# Mutating a minibinder against SufE

We started from a 92-residue minibinder modelled with two helices lying against its target, the Fe-S metabolism protein SufE from Aliidiomarina.

Target sequence: MTWPTADEIQTSLQQANGWEARYRLLLQWARHLTAEDLAERSNDNYVDGCEAAVWLDYTVKSDATLYFQADSESRLIRGLLVVLFAPLQNQTPATIANFDFNAWLTTCQLTHQLTPSRTNGLYQITLRAQALSRSLQP

Starting binder: MSNFSKESKELLKEAKKEYKEFMKEIEEQKKILAKLMKKYGPDEKLLKKADFKLQGIQDKAVEIKIKLDDAEDDEAVEKYAEELLKFLKKAQ

Predicted complex (target, then binder):
């Protein structure tokens, strides 16, 4: 698996000094995604209301945890999706449904680099992932 | 290593200066936009479009700046410094 762990993301972003360093990390993470990590750019996967086109898909693994696939036309947004989904990868639907987006974003120290509309767009993607996870719970 | 030609060093200095000034302007615009969104609501259609455009402009400028910072020879410095300056002038 090529998706960075939440701990790797948190540590790297907290150690980064300044805007360019954090931006560089996002672009690096976006570049390292493999085909298995990328969502097909289909109408069914399309997430409406985001600033750039975003696609979201998922796989239910044999142990009943989820693995998300994501993509975007923007390399930077793709990197932000890597950050967003790192704590959700390989988690149960219940854990994903109870995920705290605002706490995670604060932990990553990204809030001051994002405009209100970008932050809301990422939140909507999180809500869609959480709604999906709730629908998968018995 | 700063083994760049005199011409490349001058171009690099200009691009870095213009970038710094541009980023200051971006920060001021973000403050104005945040204030307007607080007053008129974050879902106001024109403010939302302006927000996305501003964020996109900032992202592109930073992306080119990173390429310039990574330049290892005169050719790369000239390419990315000129790209950055052209973008900054157009995006104002």
């Amino acid at each position: 698996m090529t998706w960075p762990t939440a701990d790797e993301i948190q540590t790297s972003l907290q150690q980064a000094n300044g805007w360019e360093a954090r931006y560089r990390l996002l672009l690096q993470w976006a570049r390292h995604l493999t085909a298995e990590d990328l969502a097909e750019r289909s109408n069914d996967n399309y997430v409406d209301g985001c600033e750039a086109a975003v696609w979201l898909d998922y796989t239910v693994k044999s142990d009943a945890t989820l693995y998300f696939q994501a993509d975007s036309e923007s390399r930077l947004i793709r990197g932000l999706l890597v950050v967003l989904f790192a704590p959700l990868q390989n988690q149960t639907p219940a854990t994903i449904a109870n995920f705290d987006f605002n706490a995670w974003l604060t932990t990553c120290q990204l809030t001051h680099q994002l405009t209100p509309s970008r932050t809301n767009g990422l939140y909507q993607i999180t809500l869609r992932a959480q709604a999906l996870s709730r629908s998968l719970q018995p | 290593m700063s083994n760049f030609s005199k011409e490349s060093k001058e171009l690099l200095k200009e691009a870095k200066k213009e970038y710094k000034e541009f980023m200051k302007e971006i920060e001021e615009q973000k403050k104005i936009l945040a204030k307007l969104m607080k007053k008129y609501g974050p879902d106001e259609k024109l403010l939302k479009k302006a927000d996305f455009k501003l964020q996109g402009i900032q992202d592109k400028a930073v992306e080119i700046k990173i390429k310039l910072d990574d330049a290892e020879d005169d050719e790369a410095v000239e390419k990315y410094a000129e790209e950055l300056l052209k973008f900054l002038k157009k995006a104002q």

Helix 2 supplied most of the contacts. At one end, its D51, F52 and Q55 met the target's T115–R118 stretch. Farther along, its V62, I66 and D70 lay against the target helix bearing Y23 and R24. Helix 1 contributed Y19, K30 and M37.

Every structure and outcome here came from a computational prediction, and binding was never measured. Each mutant was made from, and compared with, the best design up to that point, which we will call the parent.

## K60→E and D70→W

With K60→E and D70→W in helix 2, the first mutant came out far behind in the prediction and could not be placed reliably on SufE. K60 had made no lasting contact, whereas D70 had formed a salt bridge with target R24. Tryptophan cannot supply that charge, a plausible cost, although neither mutation was tested alone.

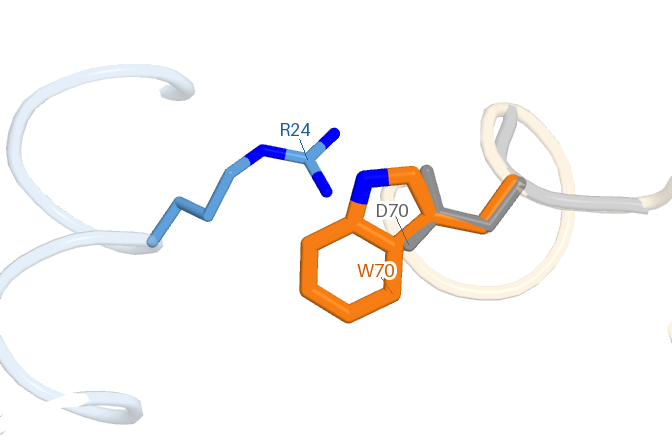
D70→W overlaid on the parent's pose, with the old side chain in gray, the new one in orange and target R24 in blue. The close-ups each come from a single predicted structure, whose polar contacts are dashed; the text goes by what most predictions agree on, which may be fewer bonds.

## P42→M

The loop mutation P42→M was predicted to improve binding. Proline had made no lasting contact, but methionine rested against target P116 and N120, so its longer, flexible side chain probably extended the interface. This mutant became the parent.

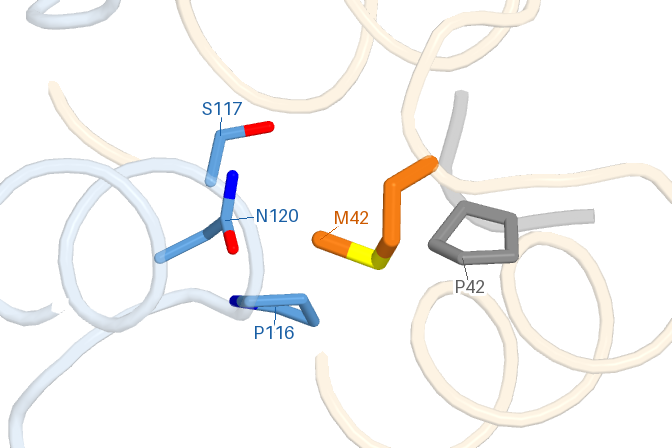
P42→M beside target P116, S117 and N120.

## D51→A and E63→K

Computed binding went down sharply with D51→A and E63→K in helix 2, and the binder's position became uncertain. D51 had hydrogen-bonded to target T115 and S117, including the S117 backbone, while E63 had only grazed target Y23. Alanine cannot make those bonds, which made it the likelier culprit, though the charge reversal may have contributed.

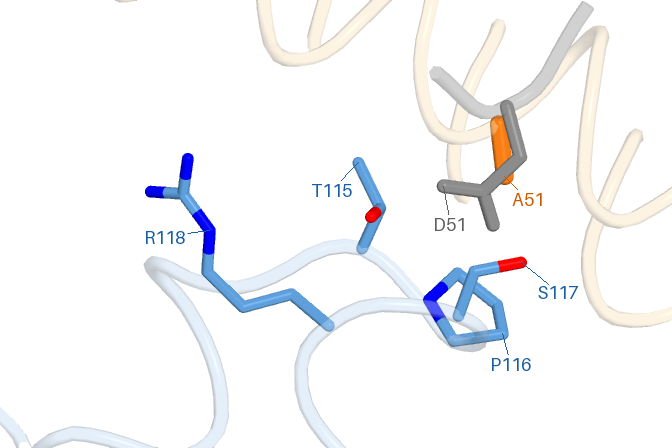
D51→A overlaid on the parent's pose, with target T115, P116, S117 and R118.

## V62→N

Predicted affinity was far lower after V62→N in helix 2. Valine had nestled against target W19, E20 and Y23, and with asparagine no dependable complex emerged. A polar amide probably fitted this partly aromatic surface less well than a compact, branched side chain.

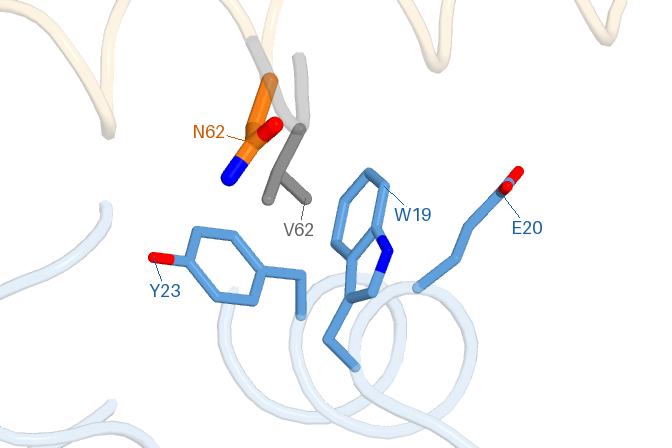
V62→N facing target W19, E20 and Y23.

## K30→W and I66→R

Pairing K30→W in helix 1 with I66→R in helix 2 was predicted to impair binding severely, leaving the docking unresolved. K30 had hydrogen-bonded to the backbone of target H112 and touched target T115, while I66 had lain against target E20, Y23 and R24. Tryptophan may have been too bulky, or arginine unwelcome beside the target's positive R24.

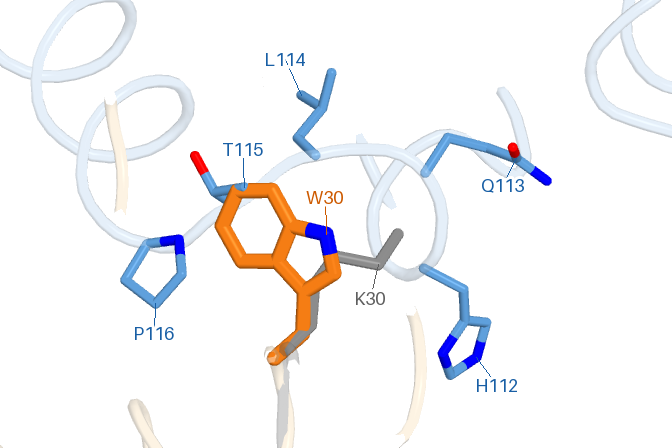
K30→W overlaid on the parent's pose, along target H112 through P116.

## E27→M and Q55→E

E27→M in helix 1 and Q55→E in helix 2 together fell far behind in the prediction, with no trustworthy placement. E27 had merely brushed target H112, but Q55 had sat against target T115 and R118, hydrogen-bonding to the side chain and backbone of T115. Glutamate lacks glutamine's hydrogen-bond donor, which may explain the pair's result.

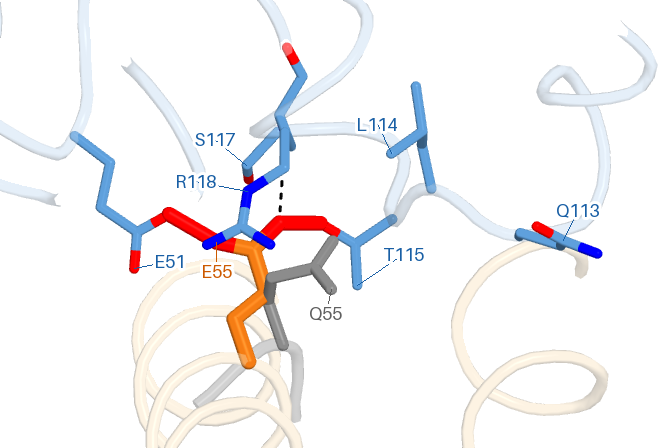
Q55→E among target E51, T115, S117 and R118.

## Y19→H and V62→N

When Y19→H in helix 1 accompanied V62→N, computed binding dropped steeply. The binder's Y19 had hydrogen-bonded to target E20, which V62 also touched, but the mutant's contacts were too uncertain to read. Since V62→N alone had caused a large drop, we learned little about histidine.

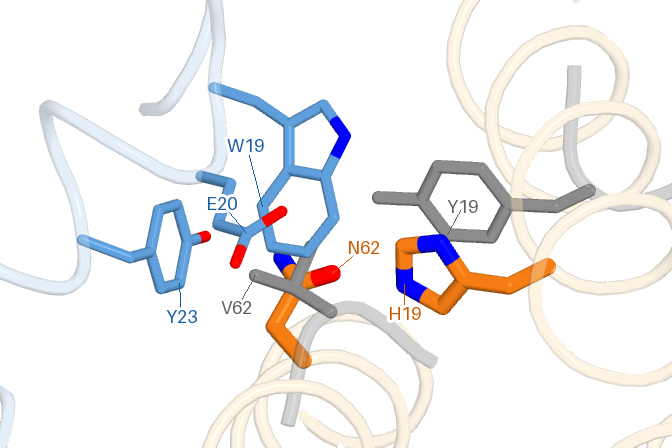
V62→N and Y19→H near target W19, E20 and Y23.

## D51→L

On its own, D51→L gave much lower predicted affinity and no reliable binding geometry. Leucine branches like aspartate but cannot reproduce its hydrogen bonds to target T115 and S117. This suggested that the site needed a polar partner, consistent with the earlier alanine mutant.

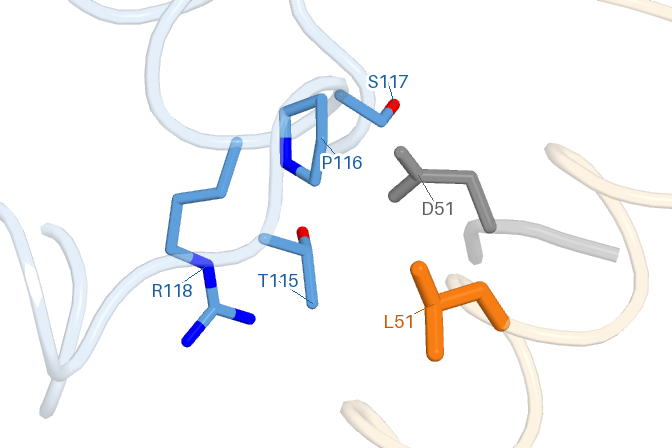
D51→L beside target T115, P116, S117 and R118.

## F52→Y and V62→T

The helix 2 pair F52→Y and V62→T came out ahead in the prediction. Tyrosine kept phenylalanine's contacts with target E51 and S117. Threonine kept valine's with target W19, E20 and Y23 and added a hydrogen bond to W19, although the binder's Q55 lost its bond to the target's T115 backbone.

Unlike asparagine, threonine is shaped like valine, so it may have added polarity without disturbing the fit. Neither mutation could be credited separately, and both passed into the new parent.

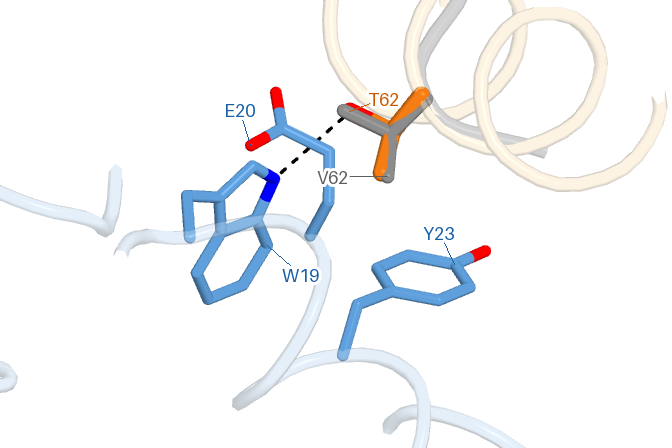
V62→T facing target W19, E20 and Y23.

## D43→K and E44→N

Computed binding went up with the loop mutations D43→K and E44→N. Neither position made lasting contact before or after, so the contacts did not explain the gain. A less negative charge or an altered loop shape might have helped. Both mutations were carried forward.

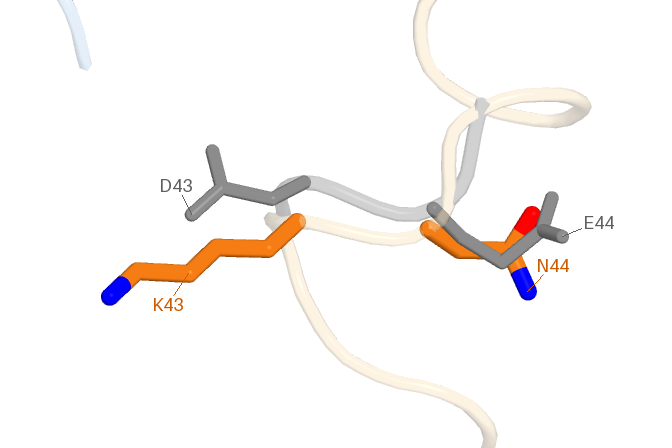
D43→K and E44→N, with no target residue near enough to draw.

## Q58→N and K65→L

Predicted affinity was lower with Q58→N and K65→L in helix 2. Q58 had hydrogen-bonded to the backbone of target Q113, whereas the shorter asparagine leaned on target W19. Leucine made fuller contact with target E20 than lysine had. Elsewhere, binder Y19 lost target E20, binder K30 lost its bond to target H112, and binder D69 came near the like-charged E20. The new packing apparently did not repay these costs.

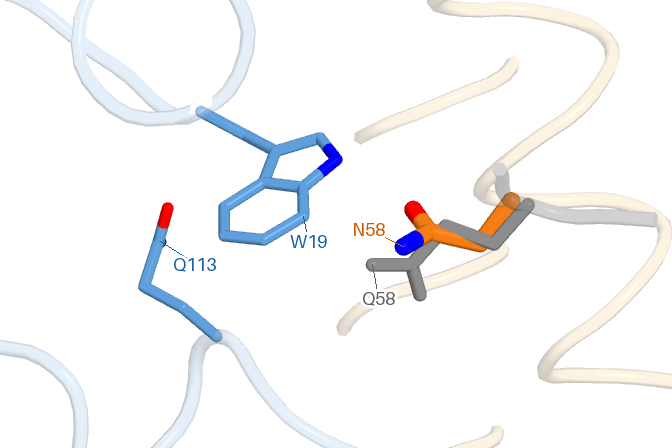
Q58→N near target W19 and Q113.

## D59→E

In helix 2, D59→E left computed binding about the same. Glutamate preserved the salt bridge to target R118 and also reached target L76, suggesting that either length of acidic side chain could serve. The parent kept D59.

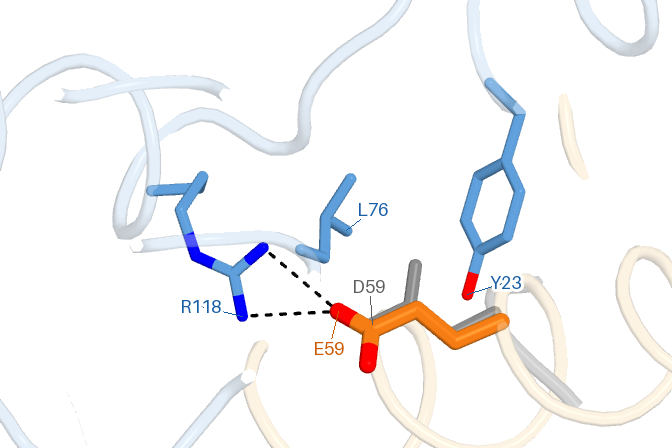
D59→E with target Y23, L76 and R118.

## T62→R and E63→F

The neighbouring mutations T62→R and E63→F were predicted to impair binding greatly, and no convincing complex formed in the model. T62 had fitted against target W19, E20 and Y23, while E63 had only skimmed Y23. Arginine was plausibly too large for that spot, though phenylalanine may have shared the blame.

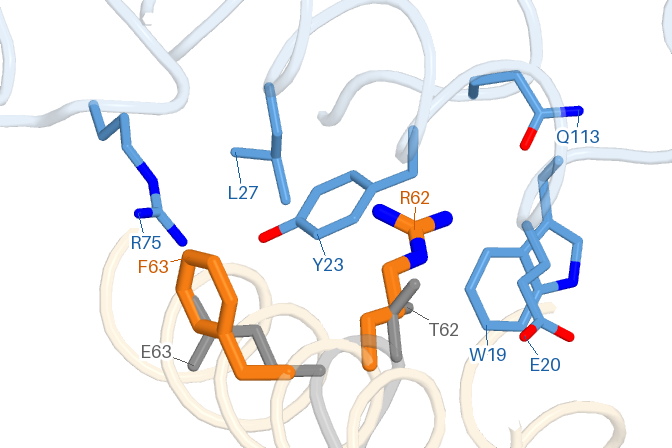
T62→R and E63→F among target W19, E20, Y23, L27 and R75.

## L33→M and D59→E

Combining L33→M in helix 1 with D59→E put the mutant far behind in the prediction. Methionine touched target P116 as leucine had, and glutamate again met target L76 and R118. Because D59→E alone had been neutral, suspicion fell on L33→M or the combination, but the contacts revealed no cause.

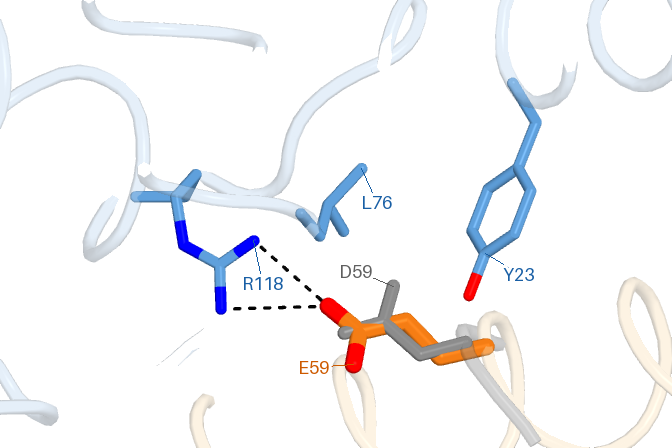
D59→E in the double mutant, with target Y23, L76 and R118.

## Q55→K and Q58→H

Computed binding fell a long way with Q55→K and Q58→H, and the binder's placement became doubtful. In the parent, Q55 had hydrogen-bonded to target T115 and R118, and Q58 to the target's Q113 backbone. Replacing both amides probably disrupted these bonds, and lysine may also have been repelled by R118.

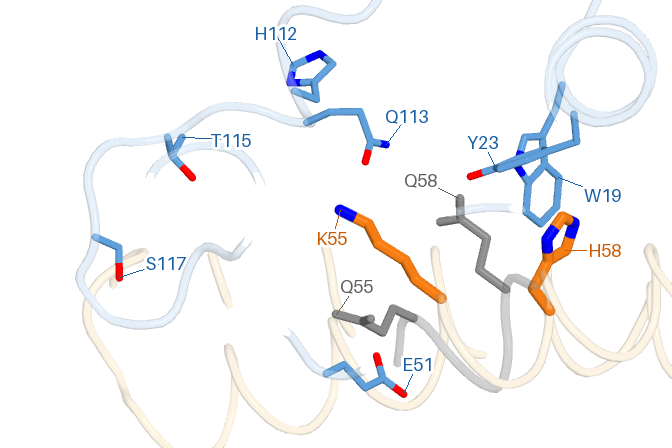
Q55→K and Q58→H near target W19, E51, Q113 and T115.

## Y19→N and Q58→Y

The mutant carrying Y19→N and Q58→Y had far lower predicted affinity. The short asparagine no longer reached target E20, and the new tyrosine lay against target W19 in place of the bond to target Q113. Binder K30 and Q55 also lost hydrogen bonds to target H112 and R118, respectively. Gains elsewhere, including binder A34 against target P116, seemingly could not compensate.

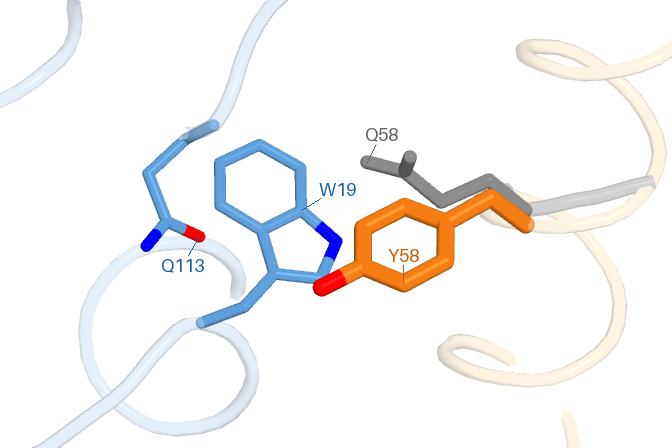
Q58→Y near target W19 and Q113.

## E27→R and L54→T

A large fall in computed binding followed E27→R in helix 1 and L54→T in helix 2. Their faint contacts with target H112 and T115, respectively, disappeared, and binder Q55 traded its hydrogen bond with target R118 for one to the T115 backbone. Such modest changes did not readily explain the size of the fall.

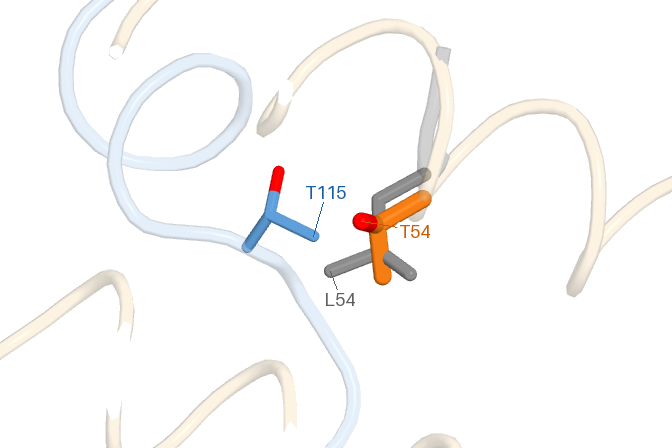
L54→T beside target T115.

## Y19→R and E63→Q

Together, Y19→R and E63→Q came out far behind in the prediction. Yet the contacts looked attractive: arginine formed a salt bridge with target E20, and glutamine turned a glancing contact with target Y23 into packing and a hydrogen bond. Losing the tyrosine's packing against E20 may have mattered, but the cause remained unclear.

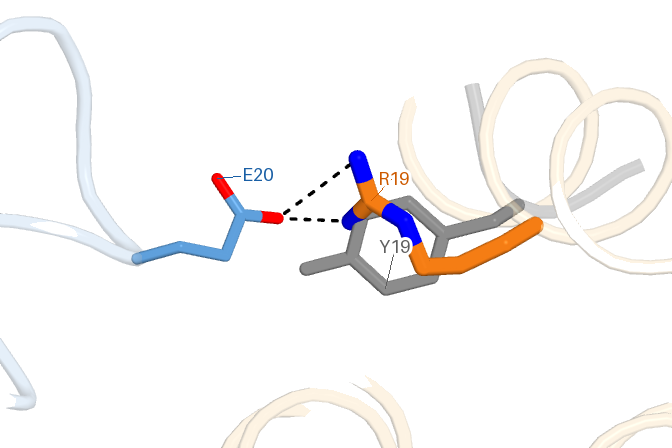
Y19→R beside target E20.

## L33→F and E63→L

L33→F with E63→L was predicted to weaken binding greatly. Phenylalanine lost leucine's contact with target P116, perhaps because the ring fitted poorly, and L63 only brushed target Y23 and L27. Binder K30 and Q55 lost hydrogen bonds to target Q113 and R118, respectively, while binder Y52, Q55 and D59 gained other contacts. The two mutations' effects could not be separated.

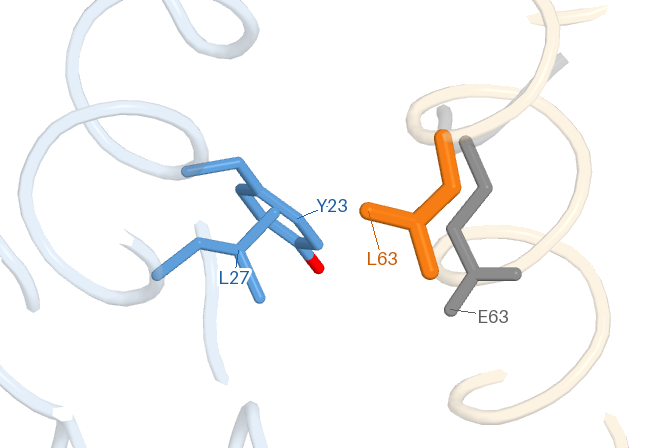
E63→L near target Y23 and L27.

## The final design: P42→M, D43→K, E44→N, F52→Y and V62→T

The best design carried these five mutations and came out far ahead of the start in the prediction, with a confidently modelled interface.

Final binder: MSNFSKESKELLKEAKKEYKEFMKEIEEQKKILAKLMKKYGMKNKLLKKADYKLQGIQDKATEIKIKLDDAEDDEAVEKYAEELLKFLKKAQ

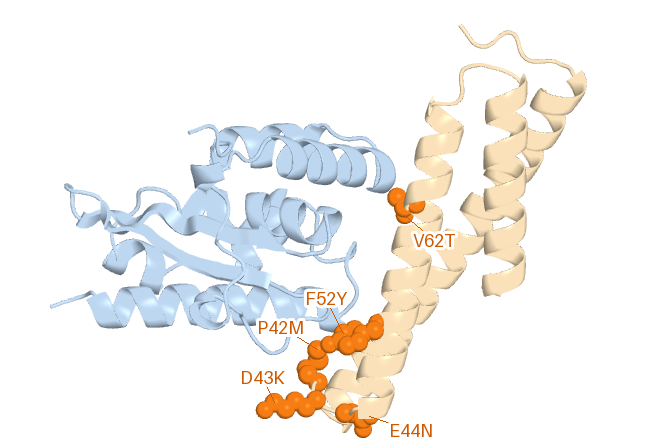
The whole final complex, with the target pale blue, the binder pale orange and side chains that differ from the start as orange spheres.

So what did this target want from a binder? Around the target's T115–R118 stretch, the predictions favored specific polar partners: aspartate at binder position 51, glutamine at 55, and either acid at 59 to pair with R118. The binder's L33, M37 and M42 gave target P116 a hydrophobic cover, and its aromatic Y52 lay against target E51 and S117. Its K30 and Q58 offered hydrogen bonds to the target backbone at H112–Q113.

Along the target's W19–R24 stretch, the predictions favored a small, branched residue at binder position 62, threonine or valine. It was flanked by hydrophobic I66, with binder Y19 bonded to target E20 and binder D70 paired with target R24. Away from the interface, lysine and asparagine at binder positions 43 and 44 were preferred to the two acids.

The clearest things to avoid were leucine at 51 and asparagine at 62, each tested alone. Paired mutations also cautioned, less directly, against charge at 55, bulk at 62, and replacing the binder's Y19, L33 or Q58. An added contact did not guarantee higher predicted affinity, and the mutants that advanced kept the shape of the side chains already at the interface or changed the loop beside it.